# Reading a minibinder's interface with a CesT family chaperone

The target was a CesT family type III secretion system chaperone from Aeromonas, or possibly one domain of it: MSLGSDGHCRVPFGQDGECLVEVPDNDELQVCYLYIPLLRLPDDAASQLQLTRSALELNMFGLATGGSQISLDSRSNHLMLTFSSLVEMLDSTLFMQTLGEFLDLGVTLQAQLQSVLAQQKSPSQPSPLSGVIIPC

We begin with this 71-residue minibinder: MSKKQKKLLKKRLMSAAAFAAAMFRKKKGRPLSEEELKEIVESAKKLYRRYADEDEDDEEFFEDLYNFLSQ

The site spanned the target's strands around C9, V11 and V23, neighboring loops, and a helical stretch from S92 to D104. The binder's first helix lay across strands and helical surface alike, while its second followed that helical stretch.

Nothing here was measured in a lab: every structure was modelled and every outcome computed. Each design was built from, and compared with, the best one so far, which we will call the reference.

## 1. A18F, A44M and L47T

With A18F, A44M and L47T, the first design ranked far worse. Binder A18 and A44 had only grazed target L3 and M96, and binder L47 had rested on target G100. The variant could not be placed reliably on the target. Crowding from the larger residues or lost packing from the shorter threonine might explain that, but we cannot separate them.

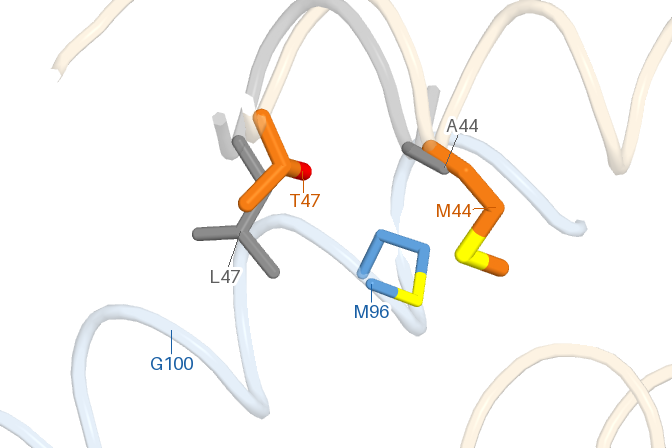
L47T and A44M near target M96 and G100, with old side chains gray, new ones orange and target residues blue. Each close-up shows one of several predicted models, with close polar atoms joined by dashes; some don't hold up in repeat predictions, and the text doesn't count them.

## 2. M23N and I40K

M23N with I40K was predicted to bind far worse. Binder M23 had sat in a hydrophobic patch formed by target V23, C32, V87 and F95, and binder I40 against target S92. No dependable binding arrangement emerged. Burying a polar asparagine in that patch would probably be costly, though the lysine may have contributed.

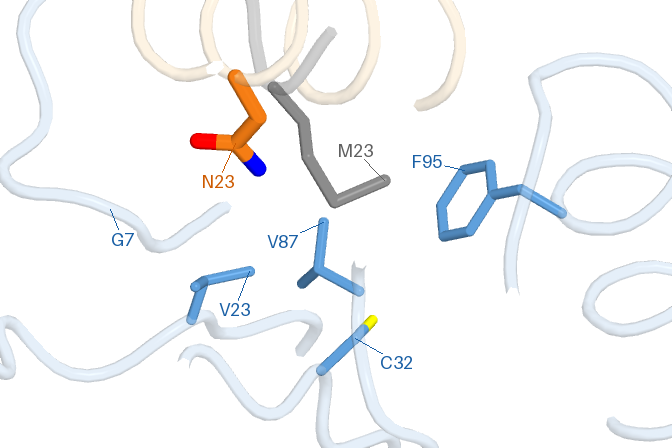
M23N, laid onto the earlier design's pose, with target G7, V23, C32, V87 and F95.

## 3. R12M, S15I and I40V

Together, R12M, S15I and I40V came out ahead in the prediction, and this became the reference. At binder position 12, methionine gave up arginine's contact with target L103 and its hydrogen bond to the backbone of target P12, lying instead against V11 and P12. Where binder S15 had only brushed the strand, isoleucine nestled against target M1, C9, V11 and P12. Binder V40 touched target S92 more lightly than isoleucine had.

Better hydrophobic coverage of the strand is a plausible reason for the gain, although no single swap can take the credit.

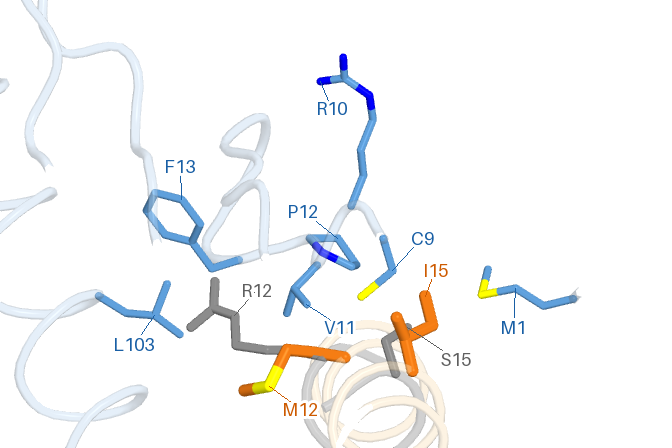
R12M and S15I beside target M1, C9, V11, P12 and L103.

## 4. A20M, E39I and R50Q

The combination of A20M, E39I and R50Q was computed to be highly unfavorable. Binder A20 had fitted against target F95, the backbone of binder E39 had hydrogen-bonded to target S92, and binder R50 had formed a salt bridge with target D104. The variant's placement was too uncertain to interpret. Methionine may have been too bulky beside F95, and glutamine cannot form a salt bridge, but the cause stayed open.

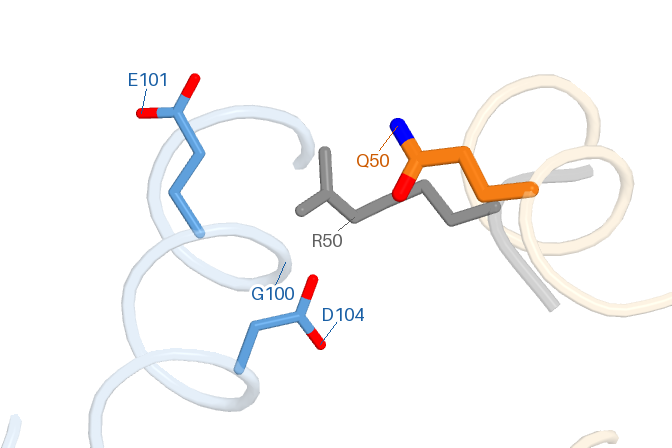
R50Q, laid onto the earlier design's pose, with target G100, E101 and D104.

## 5. M12Y, L47Y and R50K

A design carrying M12Y, L47Y and R50K was expected to be a much weaker binder. Binder Y12 left target V11 and P12 for L99 and L103, hydrogen-bonding to the backbone at M96 and G100. Binder Y47 made only glancing contacts, as leucine had, and binder K50 traded the salt bridge with target D104 for a hydrogen bond to Q97. Farther off, binder K27 lost its bonds to the backbone of target V87 and L90. The new bonds apparently did not repay the disruption.

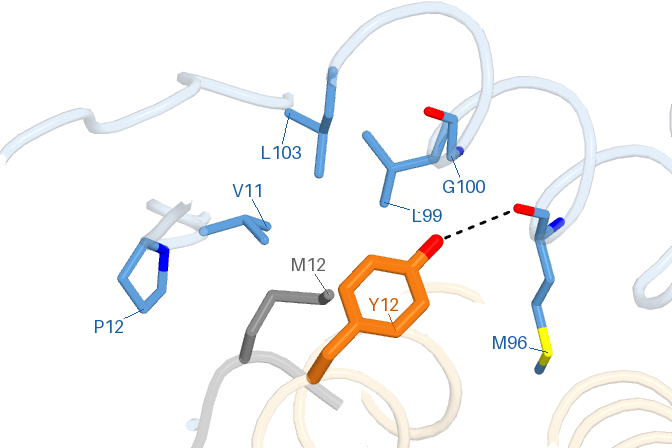
M12Y with target V11, P12, M96, L99, G100 and L103.

## 6. L8R

On its own, L8R ranked better and was carried into the reference. Binder L8 had scarcely reached target G14. Arginine stretched along target P12, Q15 and D16 and hydrogen-bonded to the backbone of F13, G14, Q15 and G17.

Why might that help? Loops often expose backbone carbonyls, and arginine carries hydrogen-bond donors at the end of a long arm. The nearby acidic D16 may also have welcomed its charge.

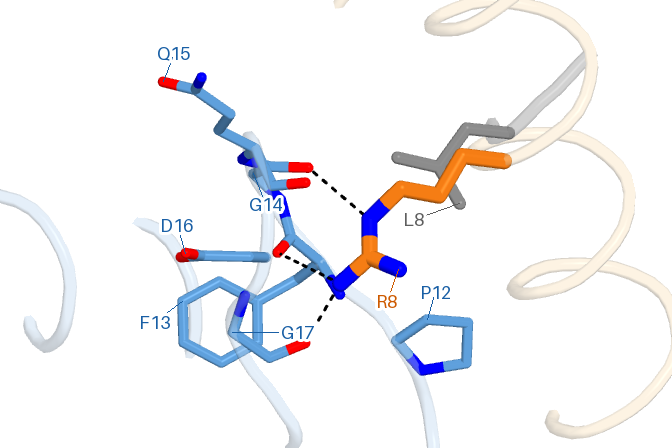
L8R and the target stretch from P12 to G17.

## 7. E39Y and Q71I

Pairing E39Y with Q71I put the design far behind in the prediction. Binder position 39 exchanged a faint touch on target S92 for one on T93, and position 71 had no lasting contact in either form. Binder R8 lost its bond to the backbone of target F13, but these small changes did not explain so large a drop.

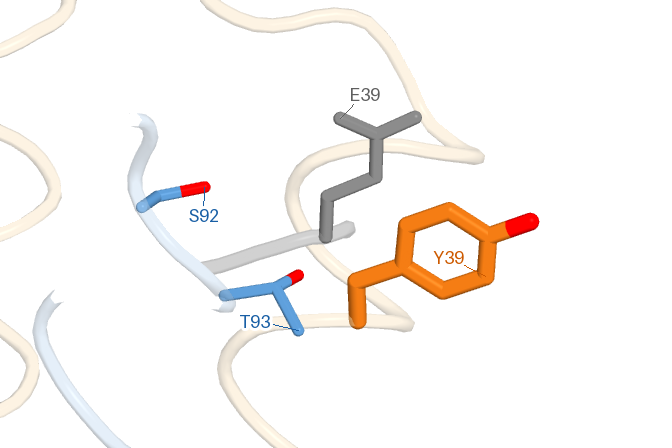
E39Y near target S92 and T93.

## 8. A17G, R25L and L47I

A17G, R25L and L47I together ranked far worse. Binder A17 and L47 had both skimmed target M96, while binder R25 had stayed clear of the target. The prediction gave no trustworthy complex. Glycine and beta-branched isoleucine suit helices less well than the residues they replaced, so the trouble may have been within the binder.

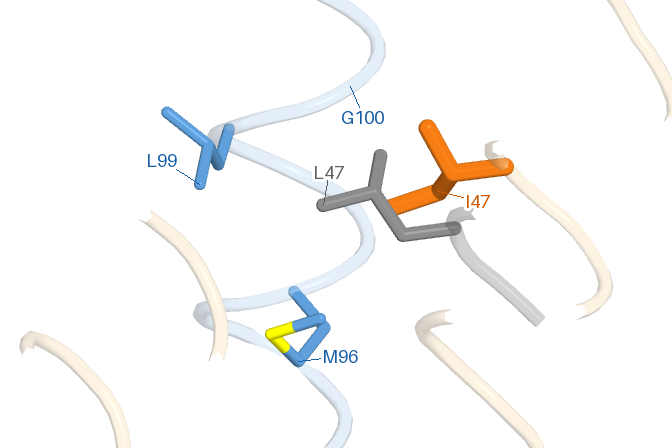
L47I near target M96, L99 and G100.

## 9. F24Y, K26E and K27R

The design with F24Y, K26E and K27R was predicted to bind much worse. Binder F24 had covered target L90, D91, S92 and F95, whereas tyrosine kept only S92. Binder K26 had made a salt bridge with target D25, which the like-charged glutamate could not. Binder R27 still met target E88 but lost lysine's bonds to the backbone of V87 and L90. Even the conservative swaps shed contacts, though their shares of the loss are unknown.

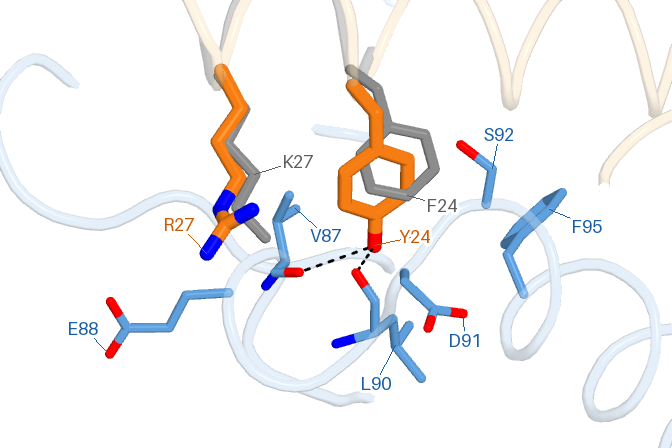
K27R and F24Y with target V87, E88, L90, D91, S92 and F95.

## 10. F68M

F68M ranked about level with the reference and was not kept. Binder F68, on the third helix, had leaned against target M1. Methionine let that contact go, which suggests it contributed little.

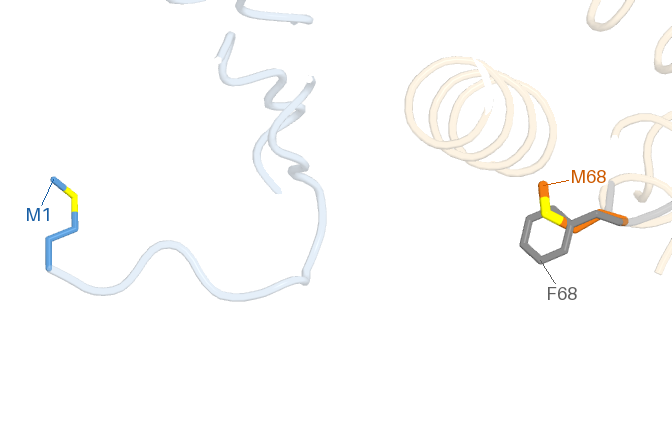
F68M near target M1.

## 11. S43R and F68L

S43R with F68L was computed to be very unfavorable. Binder S43 had lain against target M96 and binder F68 against target M1, and the variant found no convincing position on the target. Since methionine had been tolerated at 68, suspicion falls on a bulky arginine crowding the target helix, though that swap was never tested alone.

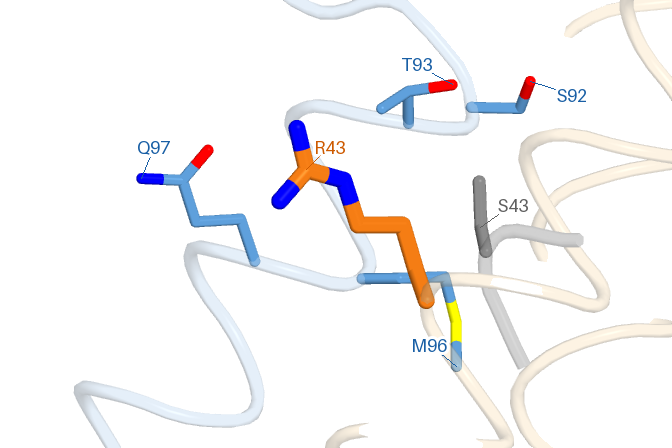
S43R facing target S92, T93, M96 and Q97.

## 12. Y51F

The single swap Y51F was expected to give a weaker binder. Binder Y51 had both rested against target D104 and hydrogen-bonded to it. Phenylalanine kept the ring contact and added target L103, but had no hydroxyl to make the bond. Binder R8 and A22 also lost contacts elsewhere. The likely lesson is that this aspartate favors a polar partner over extra hydrophobic contact.

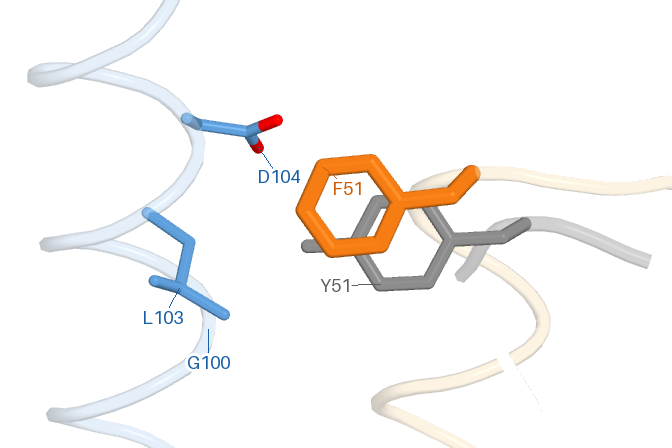
Y51F with target G100, L103 and D104.

## 13. M12R, F24L and R25E

With M12R, F24L and R25E, the design came out far behind in the prediction, and no credible complex was obtained. M12R restored the starting residue opposite target V11 and P12. F24L removed the binder's ring from target L90, D91, S92 and F95, and R25E reversed a charge outside the interface. The starting design had docked with arginine at 12, so the other swaps seem likelier causes.

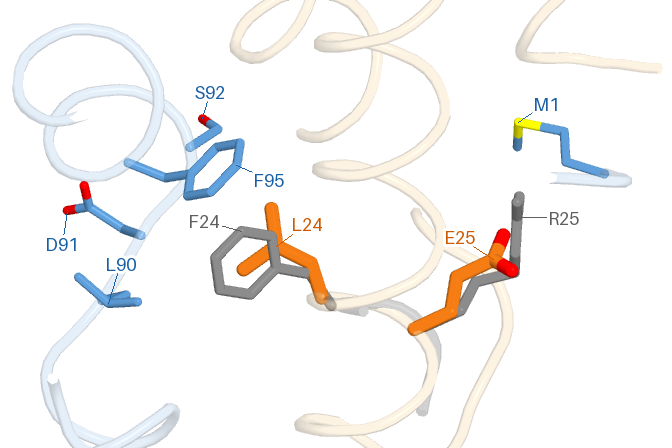
F24L and R25E with target M1, L90, D91, S92 and F95.

## 14. I15T and A22G

I15T and A22G left the ranking essentially unchanged, and neither was retained. Binder I15 had contacted target C9 and P12, and threonine, also beta-branched, met C9 and V11. Glycine at binder position 22 dropped alanine's contact with target L3. Neither the full isoleucine nor that contact appeared essential.

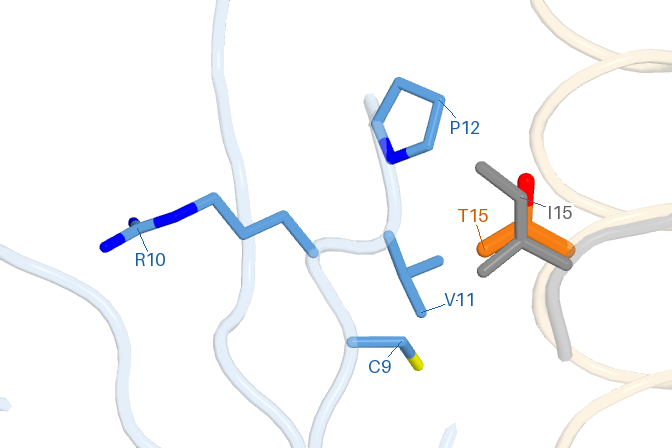
I15T beside target C9, R10, V11 and P12.

## 15. R50H

R50H was predicted to bind about as well as the reference, which stayed in place. Binder R50 had lain along target G100 and E101, bonding to the G100 backbone and forming a salt bridge with D104. Histidine made a hydrogen bond to D104, while binder Y51 picked up a bond to the G100 backbone. A polar partner for D104 seemed sufficient here, even without the salt bridge.

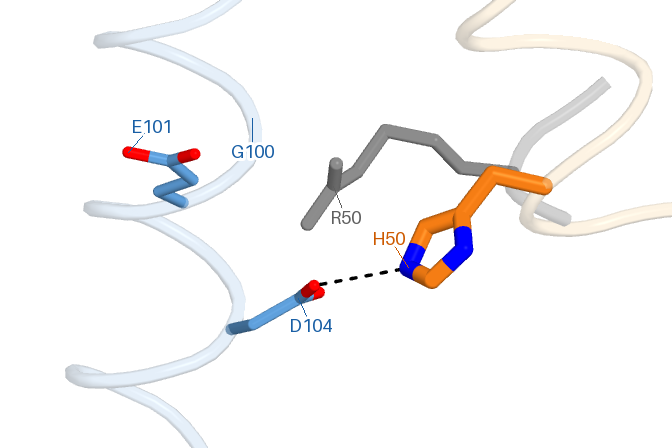
R50H with target G100, E101 and D104.

## 16. L69P

L69P ranked far worse. Neither residue at binder position 69 made persistent contact with the target, so contacts offered no explanation. Proline lacks the backbone NH that a helix uses, and it may have disturbed the end of the third helix or its fit within the binder.

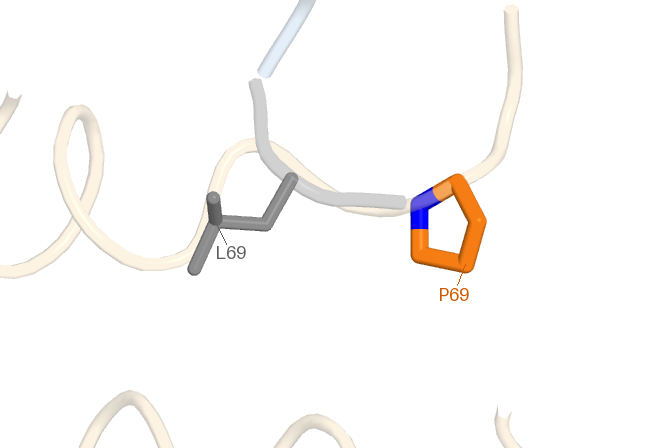
L69P, with the old binder laid onto the new pose and no target residue close enough to draw.

## 17. L13A and A22S

L13A with A22S was computed to be favorable, giving a new reference. Binder position 13 had no stable target contact before or after, and S22 gave up alanine's contact with target L3. The gains lay along the binder's second helix: S43 and Y51 hydrogen-bonded to the backbone of target S92 and G100, respectively, and binder A44 settled against target M96. The binder may have seated itself differently, but we cannot say which swap was responsible.

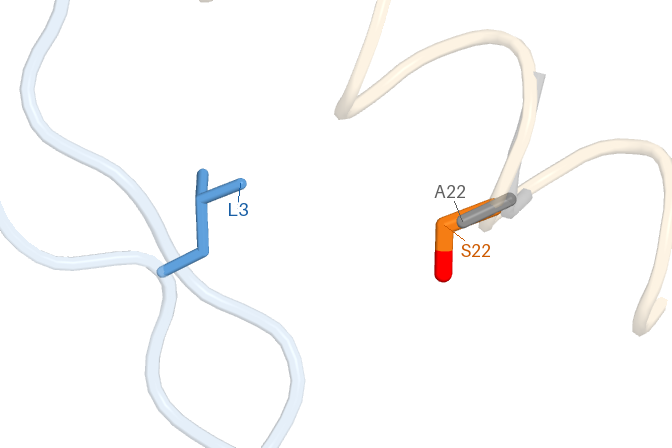
A22S near target L3.

## 18. F19L

F19L was expected to make a far weaker binder. Binder F19 had spread across target G7, H8, C9, V21, E22 and V23. With leucine, the binder docked differently, and that position faced target V11, C19, L99 and L103. The broad aromatic ring probably helped hold the binder in place on the strands in a way the smaller leucine could not.

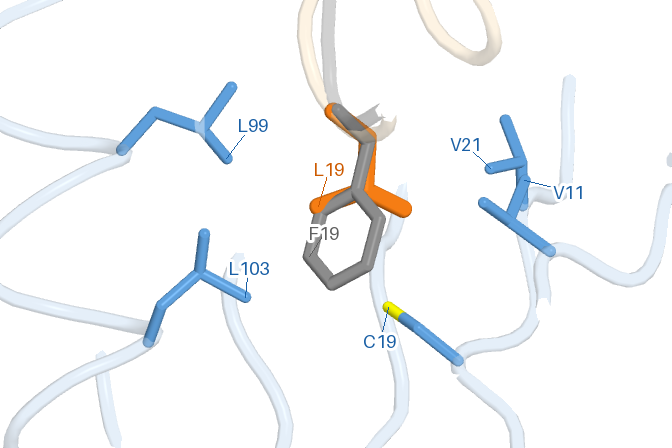
F19L, with the old binder laid onto the new pose, and target V11, C19, V21, L99 and L103.

## What the target wants

The best design overall was design 17, carrying L8R, R12M, L13A, S15I, A22S and I40V. It ranked far better than the start, and its interface was predicted with confidence.

Its sequence was: MSKKQKKRLKKMAMIAAAFAASMFRKKKGRPLSEEELKEVVESAKKLYRRYADEDEDDEEFFEDLYNFLSQ

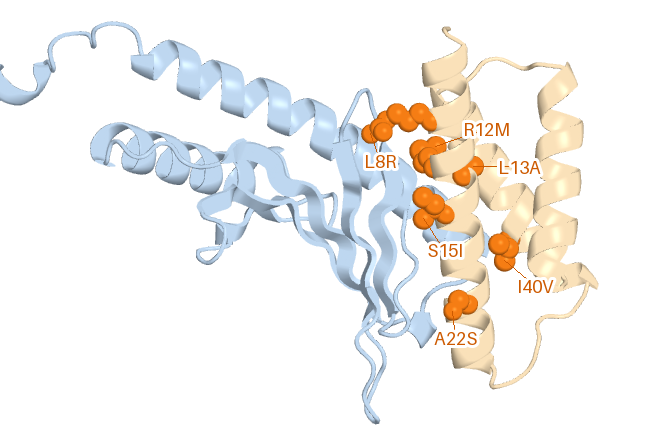
The final complex, with the target pale blue, the binder pale orange and side chains that differ from the start as orange spheres.

The predictions favored a hydrophobic center on the binder's first helix. Binder F19 supplied an aromatic ring for the target's strands, M23 filled the patch by target V87 and F95, and F24 covered target L90 to S92. Beside them, binder M12 and I15 lay over target V11 and P12, with threonine also tolerated at 15. Of these, only F19 was tested in isolation.

Around that center, the predictions favored hydrogen-bond donors: arginine at binder position 8 for the backbone of target F13 to G17, and tyrosine at 51 with arginine or histidine at 50 for target D104. Binder K27, reaching the backbone of target L90, also looked worth keeping, on less direct evidence.

The clearest swaps to avoid were F19L, L69P and, to a lesser degree, Y51F. Designs with several swaps also cautioned against a polar residue at binder position 23, replacing L47, and adding bulk at 20, 43 or 44, where the predictions favored small side chains against the target's helix.